The starting design was a 122-residue nanobody directed at Immunity protein 50 from Bacillales, possibly represented here by a single domain.

Target: MWCEFLQRNKFLSSLYAGEVPKLLNVRMAEIKLSDDGRKFTVFFNMPRFADIPPSKWISLGYNTVFVELAFVDITEIMIKSSGGKYRGNIEIQKNEDGKFEVCISGTVEINLTADFGIVKEVTGYISETPE

Starting nanobody: QVQLVETGGGLVQPGGSLRLSCTASGFTLSSYYEYWVRQAPGKGLEWLSGINLDTGDPSYARSVKGRFTISRDNAKNTLYLQMNSLQPDDTAVYFCVKDTFDREEGEEEEYWGQGTQVTVSS

This is the structural model for those sequences.
């Protein structure tokens, strides 16, 4: 489970029965490199809506889960982007040194190593653009 | 009503130690992640250390690893930061933060203390 070692993962995990979905062919709305290259942030839609959505999300008609992840104290990062819509696979693993290895592949390619990873925010909304 | 109070700051000489405490009251929801940040004069917020309340696993920013220790007393609902080998560049206002979520509303909330000043100076 890709989010197991991320901090602040409890709400995200509570949305799904069993394991949180693998991040395959996800639509990434934004990526950010900040703090003199020490912080990387990715914003994306989960590949499917919550199995166990909050009651308010049902009443509001939400159909999409939107997630912000941050990786901090980056040792090394590579970003290759050609522009256009970002879509791809996000792989997150913790290596033998206890550091995060993040690999994004698809219409944007990103490889990074970071000391710390966190689920910054999880929200619902209505997406009118089916993917 | 939720109130977070930080204590234990003050003036200390280089090489010294301080222990910060953060006590929460009025919570109707259990927090699941708690952490310390600081803000040095003229600088932004710097995350220092956090603890996952489900696993008890601590995490540390590179800048404080080996010098600072986060811990929690669950019975007292109190978060601690033991700070050793303090240097002048550790001078800052230190804040505790406790994260909750409301499962029915689908909302995450952060609760902040007022901050406590730590000054490291000869």
């Amino acid at each position: 489970m890709w989010c197991e070692f991320l901090q602040r993962n409890k709400f995200l995990s509570s949305l799904y029965a069993g394991e949180v979905p693998k991040l395959l062919n996800v639509r990434m709305a934004e990526i950010k490199l900040s703090d003199d290259g020490r912080k990387f942030t990715v914003f994306f839609n989960m590949p499917r809506f919550a199995d166990i959505p909050p009651s308010k999300w049902i009443s509001l008609g939400y159909n999409t889960v939107f997630v912000e992840l941050a990786f901090v104290d980056i040792t090394e990062i590579m970003i290759k982007s050609s522009g256009g819509k970002y879509r791809g696979n996000i792989e997150i693993q913790k290596n033998e040194d206890g550091k995060f290895e993040v690999c994004i592949s698809g219409t944007v390619e990103i490889n990074l190593t970071a000391d710390f990873g966190i689920v910054k925010e999880v929200t619902g909304y209505i997406s009118e653009t089916p993917e | 009503q939720v109130q977070l109070v930080e204590t234990g700051g003050g003036l200390v000489q280089p090489g010294g130690s301080l222990r910060l405490s953060c006590t929460a009251s009025g919570f109707t929801l259990s927090s699941y992640y708690e952490y310390w940040v600081r803000q040095a004069p003229g600088k932004g917020l710097e995350w220092l250390s956090g603890i996952n309340l489900d696993t008890g696993d601590p995490s540390y920013a590179r800048s404080v690893k080996g010098r600072f220790t986060i811990s929690r007393d669950n019975a007292k609902n109190t978060l601690y930061l033991q700070m050793n080998s303090l240097q002048p560049d550790d001078t800052a206002v230190y804040f505790c933060v406790k994260d909750t979520f409301d499962r029915e509303e689908g909302e995450e909330e952060e609760y902040w203390g007022q901050g406590t000043q730590v000054t490291v100076s000869s």

Residues are numbered sequentially along each chain, not by an antibody scheme. All structures were computer models, and the effects on binding were predicted from them rather than measured.

The nanobody met three basic target residues with acidic side chains: D99 and E108 paired with target R8, D54 with target K10, and E105 and E107 with target K56. Binder Y32, Y33 and F101 lay against the target's Q7 to F11 segment, while binder R103 and E104 hydrogen-bonded to the target backbone. From the framework, W47 rested on target F116, and R62 reached target D73 and D115.

## Step 1: Position 99

D99S was predicted to be beneficial and was carried forward. The aspartate's salt bridge to target R8 gave way to a serine hydrogen bond, and binder E110 took up the ionic pairing. The arginine may have been better served by a small neutral neighbor, with the countercharge supplied from elsewhere.

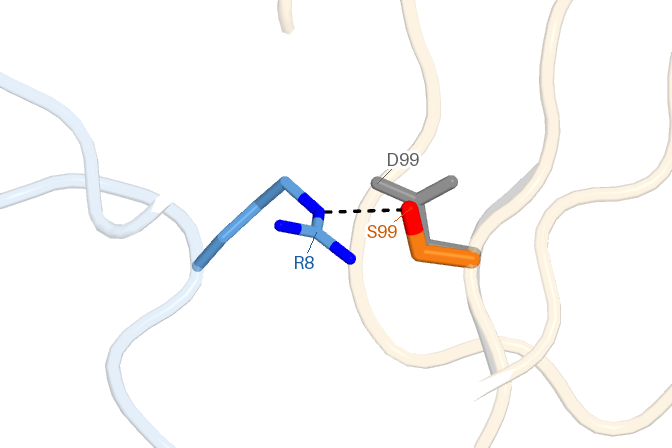
D99S beside target R8, with the old side chain gray, the new one orange and the target blue. Throughout, dashed lines are the polar contacts of just the one model drawn; some don't hold up in repeat predictions, and the text doesn't count them.

## Step 2: Positions 35 and 106

Y35F+G106L was predicted to impair binding severely and was discarded. Binder Y35 had made no lasting contact, whereas the G106 backbone had hydrogen-bonded to target W57. The variant could not be placed reliably. Leucine may have crowded the loop, but the loss of the tyrosine hydroxyl could also have mattered.

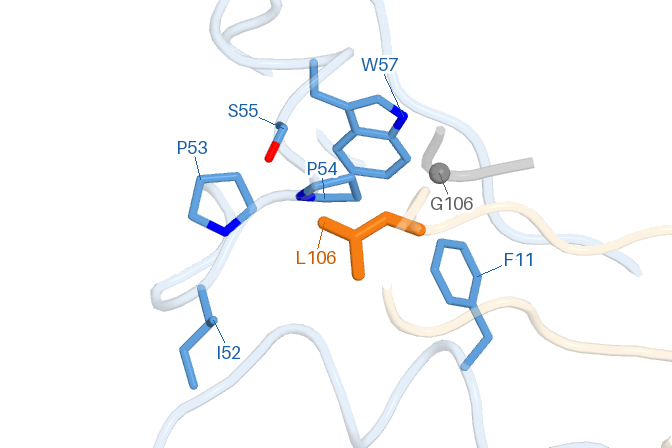
G106L overlaid on the earlier pose, near target F11, P54 and W57.

## Step 3: Positions 33 and 99

Y33R+S99T was predicted to be strongly deleterious and was dropped. Binder Y33 had lain against target Q7, R8 and I118, and S99 had bonded to the same arginine. No dependable pose emerged, so charge repulsion from R33 and crowding by the threonine methyl remained conjectures.

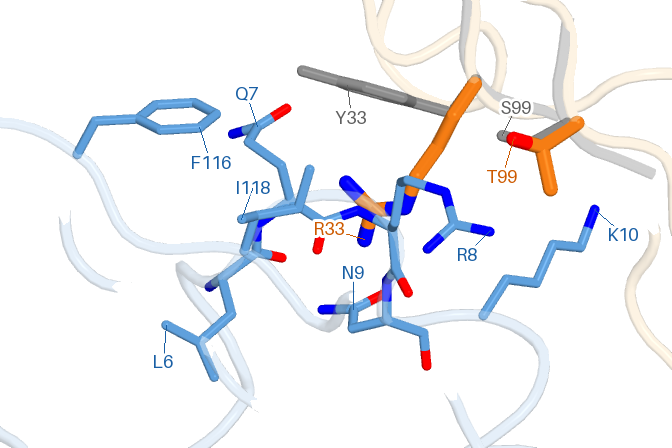
Y33R+S99T overlaid on the earlier pose, with target Q7, R8 and I118.

## Step 4: Positions 101 and 108

F101Y+E108W was predicted to impair binding and was not kept. Tyrosine preserved the packing on target K10 and F11. Tryptophan spread over target R8, F11 and K120 to V122, but gave up the glutamate's salt bridge and its hydrogen bond to the target backbone. Binder S99 also lost its bond to target R8, and Y32 its contact with target K10, perhaps because the added bulk displaced them.

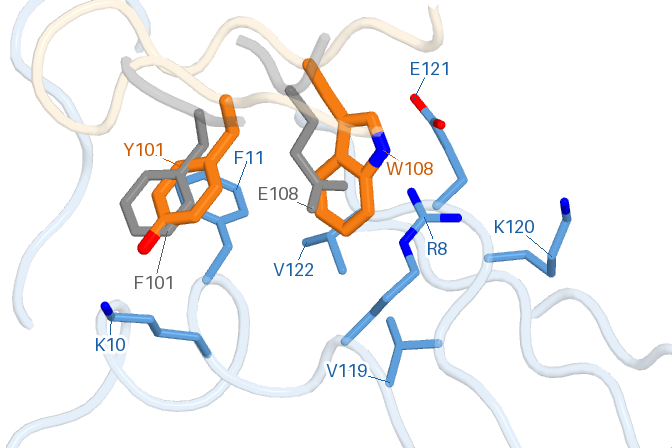
F101Y+E108W among target R8, K10, F11 and V119 to V122.

## Step 5: Position 104

E104D was predicted to be neutral, and glutamate stayed. Both residues bonded to target S55 and K56 through the main chain, which probably made side-chain length unimportant.

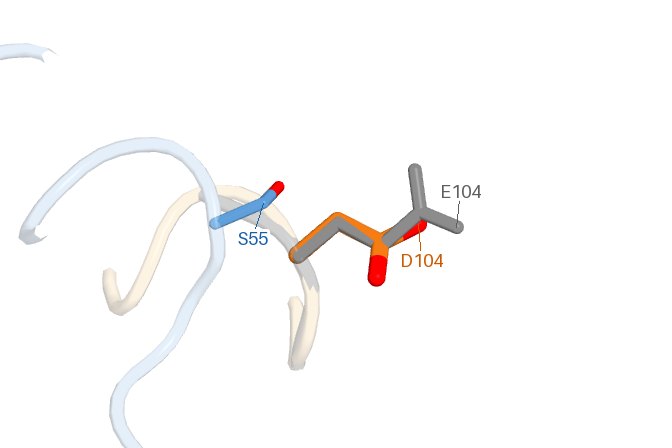
E104D next to target S55.

## Step 6: Positions 29 and 54

For L29F+D54K, binding was predicted to be greatly impaired, and the pair was rejected. Binder L29 had lacked a steady contact, while D54 had formed a salt bridge with target K10. Setting lysine against lysine was a plausible cause, although the mutations were not separated and the variant had no trustworthy pose.

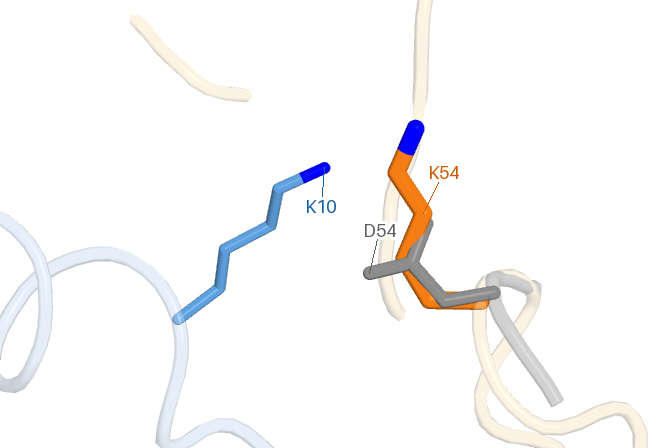
D54K overlaid on the earlier pose, beside target K10.

## Step 7: Positions 32 and 108

Y32D+E108M was predicted to improve binding, and both mutations joined D99S in the best design so far. Methionine surrendered the salt bridge to target R8 but fitted against that residue and target F11, V119, E121 and V122. Binder D32 only grazed target R8 and K10, where tyrosine had packed. Elsewhere, binder N52 gained a hydrogen bond to target Q7, and R103 settled on target F11. A flexible nonpolar chain may have suited the partly hydrophobic patch, though neither mutation was tested alone.

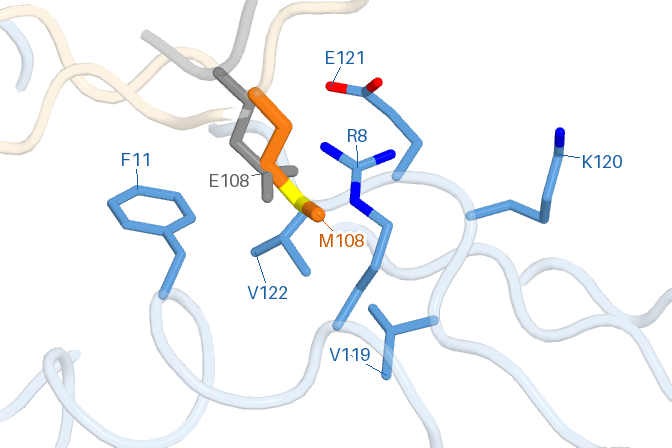
E108M with target R8, F11 and V119 to V122.

## Step 8: Positions 101 and 110

F101Y+E110D was predicted to be beneficial and was added to the best design so far. The direct contacts did not explain the gain: the ring still lay on target K10 and F11, and the acid still paired with target R8. Binder D32, however, now packed against target R8 and K10 and bonded to the K10 backbone, suggesting a subtle reseating. The presence of F101Y here made tryptophan the likelier liability in step 4.

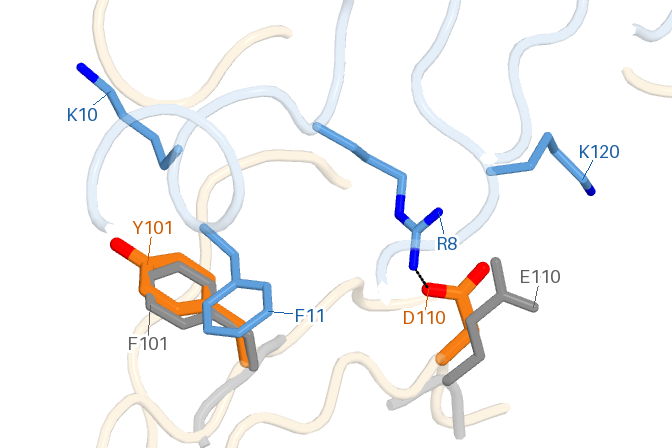
F101Y+E110D with target R8, K10, F11 and K120.

## Step 9: Positions 103 and 110

The predicted effect of R103L+D110N was neutral, and it was not adopted. Leucine kept the contact with target F11 but lost the arginine's hydrogen bonds to target S14 and I52. Asparagine replaced the salt bridge to target R8 with a hydrogen bond. A new bond from the binder T100 backbone to that arginine may have compensated.

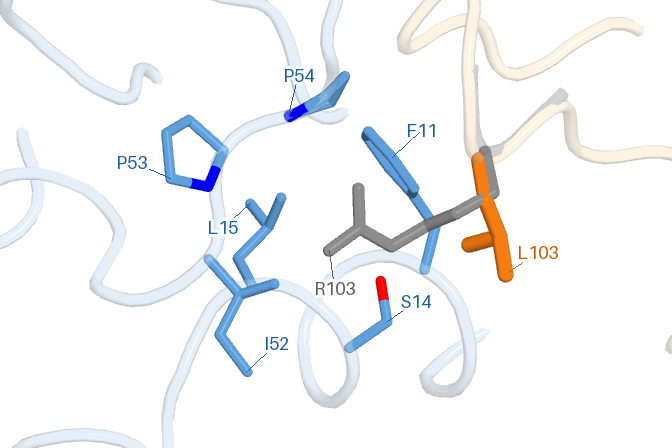
R103L near target F11, S14 and I52.

## Step 10: Positions 105 and 106

E105M+G106R was predicted to be deleterious and was set aside. Methionine forfeited the salt bridge to target K56. Arginine reached target S14, I52 and P54, but the glycine's backbone bond to target W57 disappeared. The nanobody seemed to shift, gaining framework contacts with target D35, D36 and R38 while its D32 left target R8 and K10.

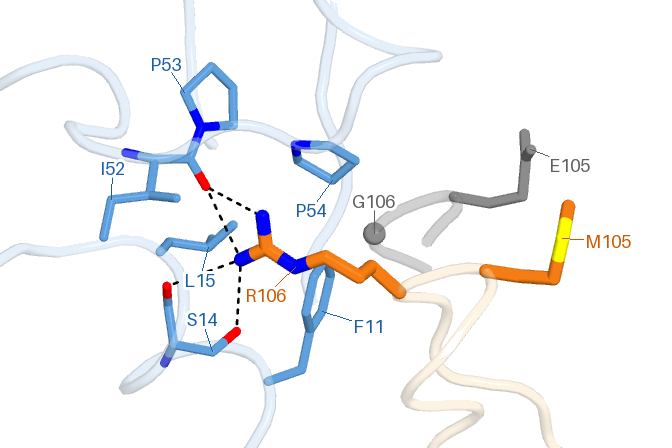
E105M+G106R near target S14, I52 and P54, with the old binder overlaid on the new pose.

## Step 11: Positions 59 and 106

S59M+G106V was predicted to impair binding and was discarded. Methionine added target Q7 to the existing contact with F116, while valine lost the bond to target W57 and found no steady partner. Binder D32 and D54 also loosened their hold on target K10. New contacts elsewhere in CDR3 apparently did not offset these losses.

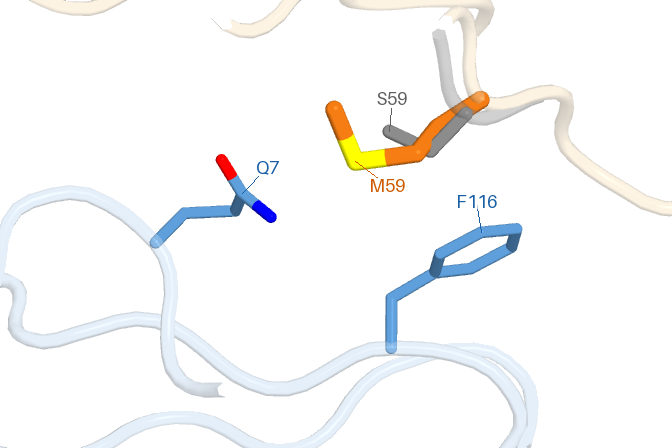
S59M with target Q7 and F116.

## Step 12: Position 103

R103L alone was predicted to be neutral, and arginine was retained. Contacts with target S14 and I52 again vanished while packing on F11 survived. The arginine's hydrogen bonds may have contributed little on balance, as often happens when such bonds merely replace ones made to water.

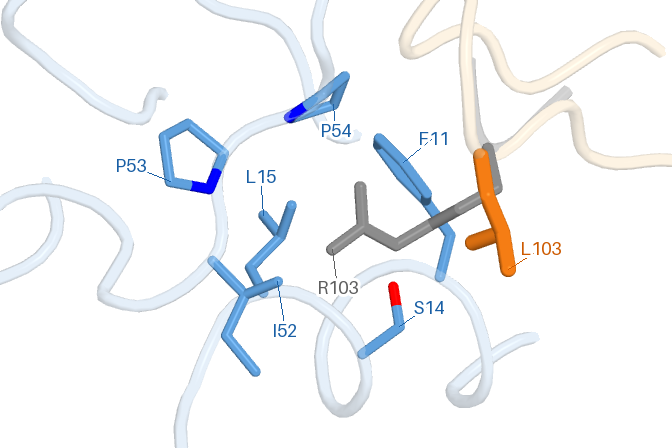
R103L beside target F11, S14 and I52.

## Step 13: Position 54

D54E was predicted to leave binding about unchanged and was not carried forward. Glutamate preserved both the packing and the salt bridge with target K10, suggesting that charge mattered more than reach.

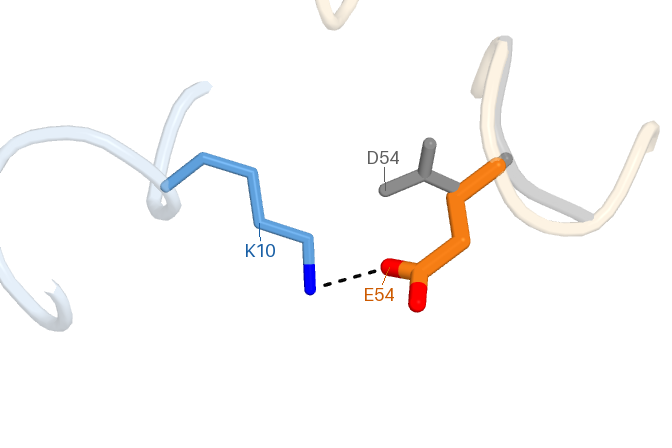
D54E next to target K10.

## Step 14: Position 105

For E105D the prediction was neutral, and glutamate stayed. The shorter acid touched target K56 without forming the salt bridge. Binder E107 paired with the lysine instead, which probably buffered the change.

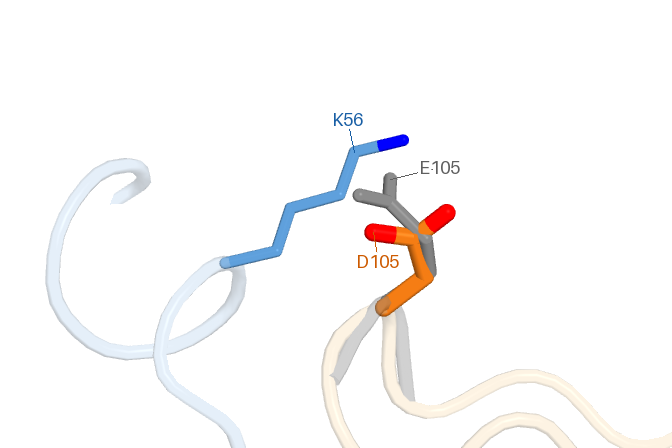
E105D beside target K56.

## Step 15: Positions 103 and 110

R103L+D110E was predicted to be deleterious and was dropped. Leucine kept only its contact with target F11, and glutamate bridged target R8 and K120. Binder D32 gained a salt bridge to target R8 but lost its packing and its bond to the target K10 backbone. Since R103L alone had been neutral, the longer acid was the likely cause, at least alongside leucine.

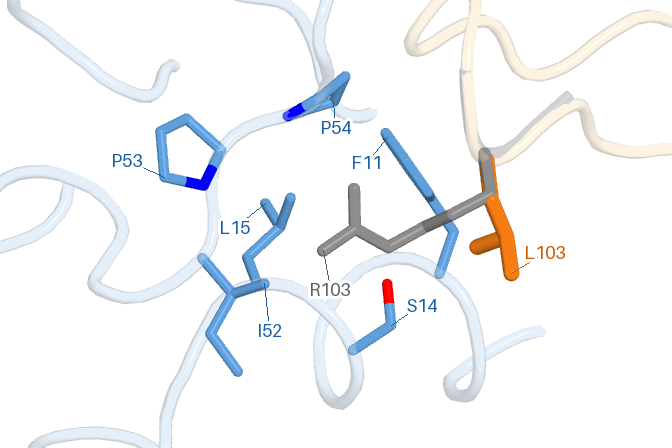
R103L with target F11, S14 and I52.

## Step 16: Positions 103 and 106

R103V+G106W was predicted to impair binding sharply and was rejected. Valine lost the arginine's contacts and merely brushed target P54. Tryptophan lay against target F11, L15, P54 and W57, but the backbone bond to W57 was gone, and binder Y101 no longer rested on target F11. The large ring may have gained its place at the expense of the surrounding loop, although valine could have shared the blame.

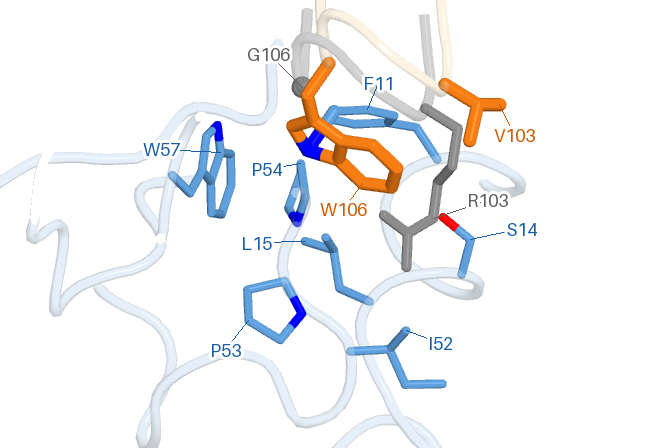
R103V+G106W among target F11, L15, P54 and W57.

## Step 17: Positions 99 and 103

S99D+R103L was predicted to be deleterious and was not kept. Aspartate restored the original salt bridge to target R8, but binder Y33 lost its packing on that residue. Leucine again touched only target F11. With R103L neutral by itself, the result pointed to the aspartate, in agreement with step 1.

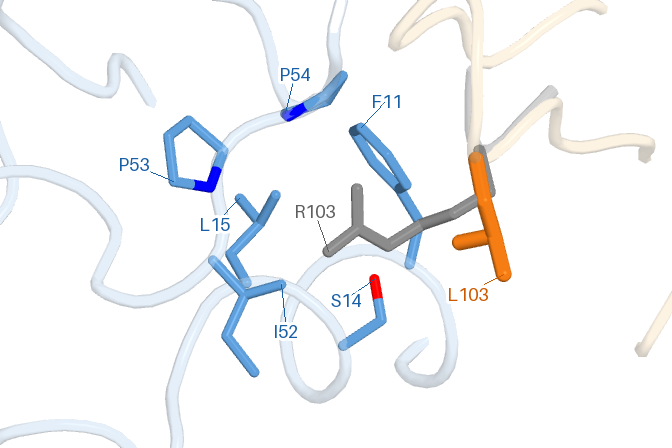
R103L shown with target F11, S14 and I52.

## What the predictions favored

The best design overall came from step 8 and carried Y32D+D99S+F101Y+E108M+E110D. It was predicted to bind far better than the starting nanobody, and its interface was modelled with confidence.

Final nanobody: QVQLVETGGGLVQPGGSLRLSCTASGFTLSSDYEYWVRQAPGKGLEWLSGINLDTGDPSYARSVKGRFTISRDNAKNTLYLQMNSLQPDDTAVYFCVKSTYDREEGEMEDYWGQGTQVTVSS

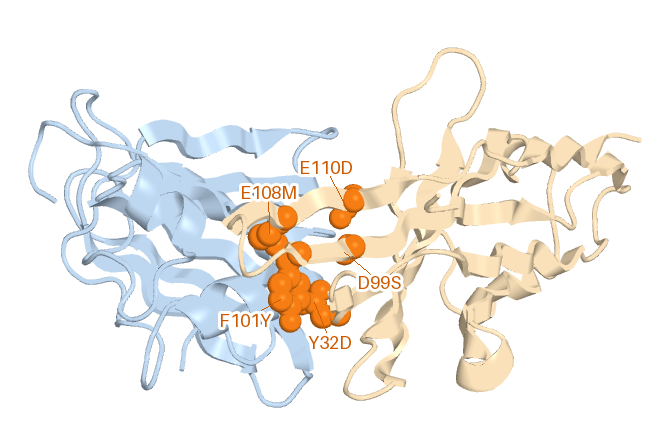
The final complex, with the target pale blue, the binder pale orange and the mutated side chains as orange spheres.

The predictions favored a mixed environment around target R8 over a cluster of salt bridges. In the binder, this meant serine at 99, tyrosine at 33 and a short polar residue at 110, either aspartate or apparently asparagine. Methionine at 108 and aspartate at 32 were favored as a pair. Target K10 and F11 were suited by an acid of either length at binder position 54 and an aromatic ring at 101. Target S55 to W57 was held by the backbone of binder residues 104 and 106, with an acid nearby for target K56, while binder position 103 accepted arginine or leucine. Framework residues W47 and R62 also contributed contacts but were never varied.

The predictions argued against restoring aspartate at binder position 99. Less certainly, because these changes came only in pairs, they disfavored positive charge at 33 or 54, tryptophan at 108 and every tested replacement of G106.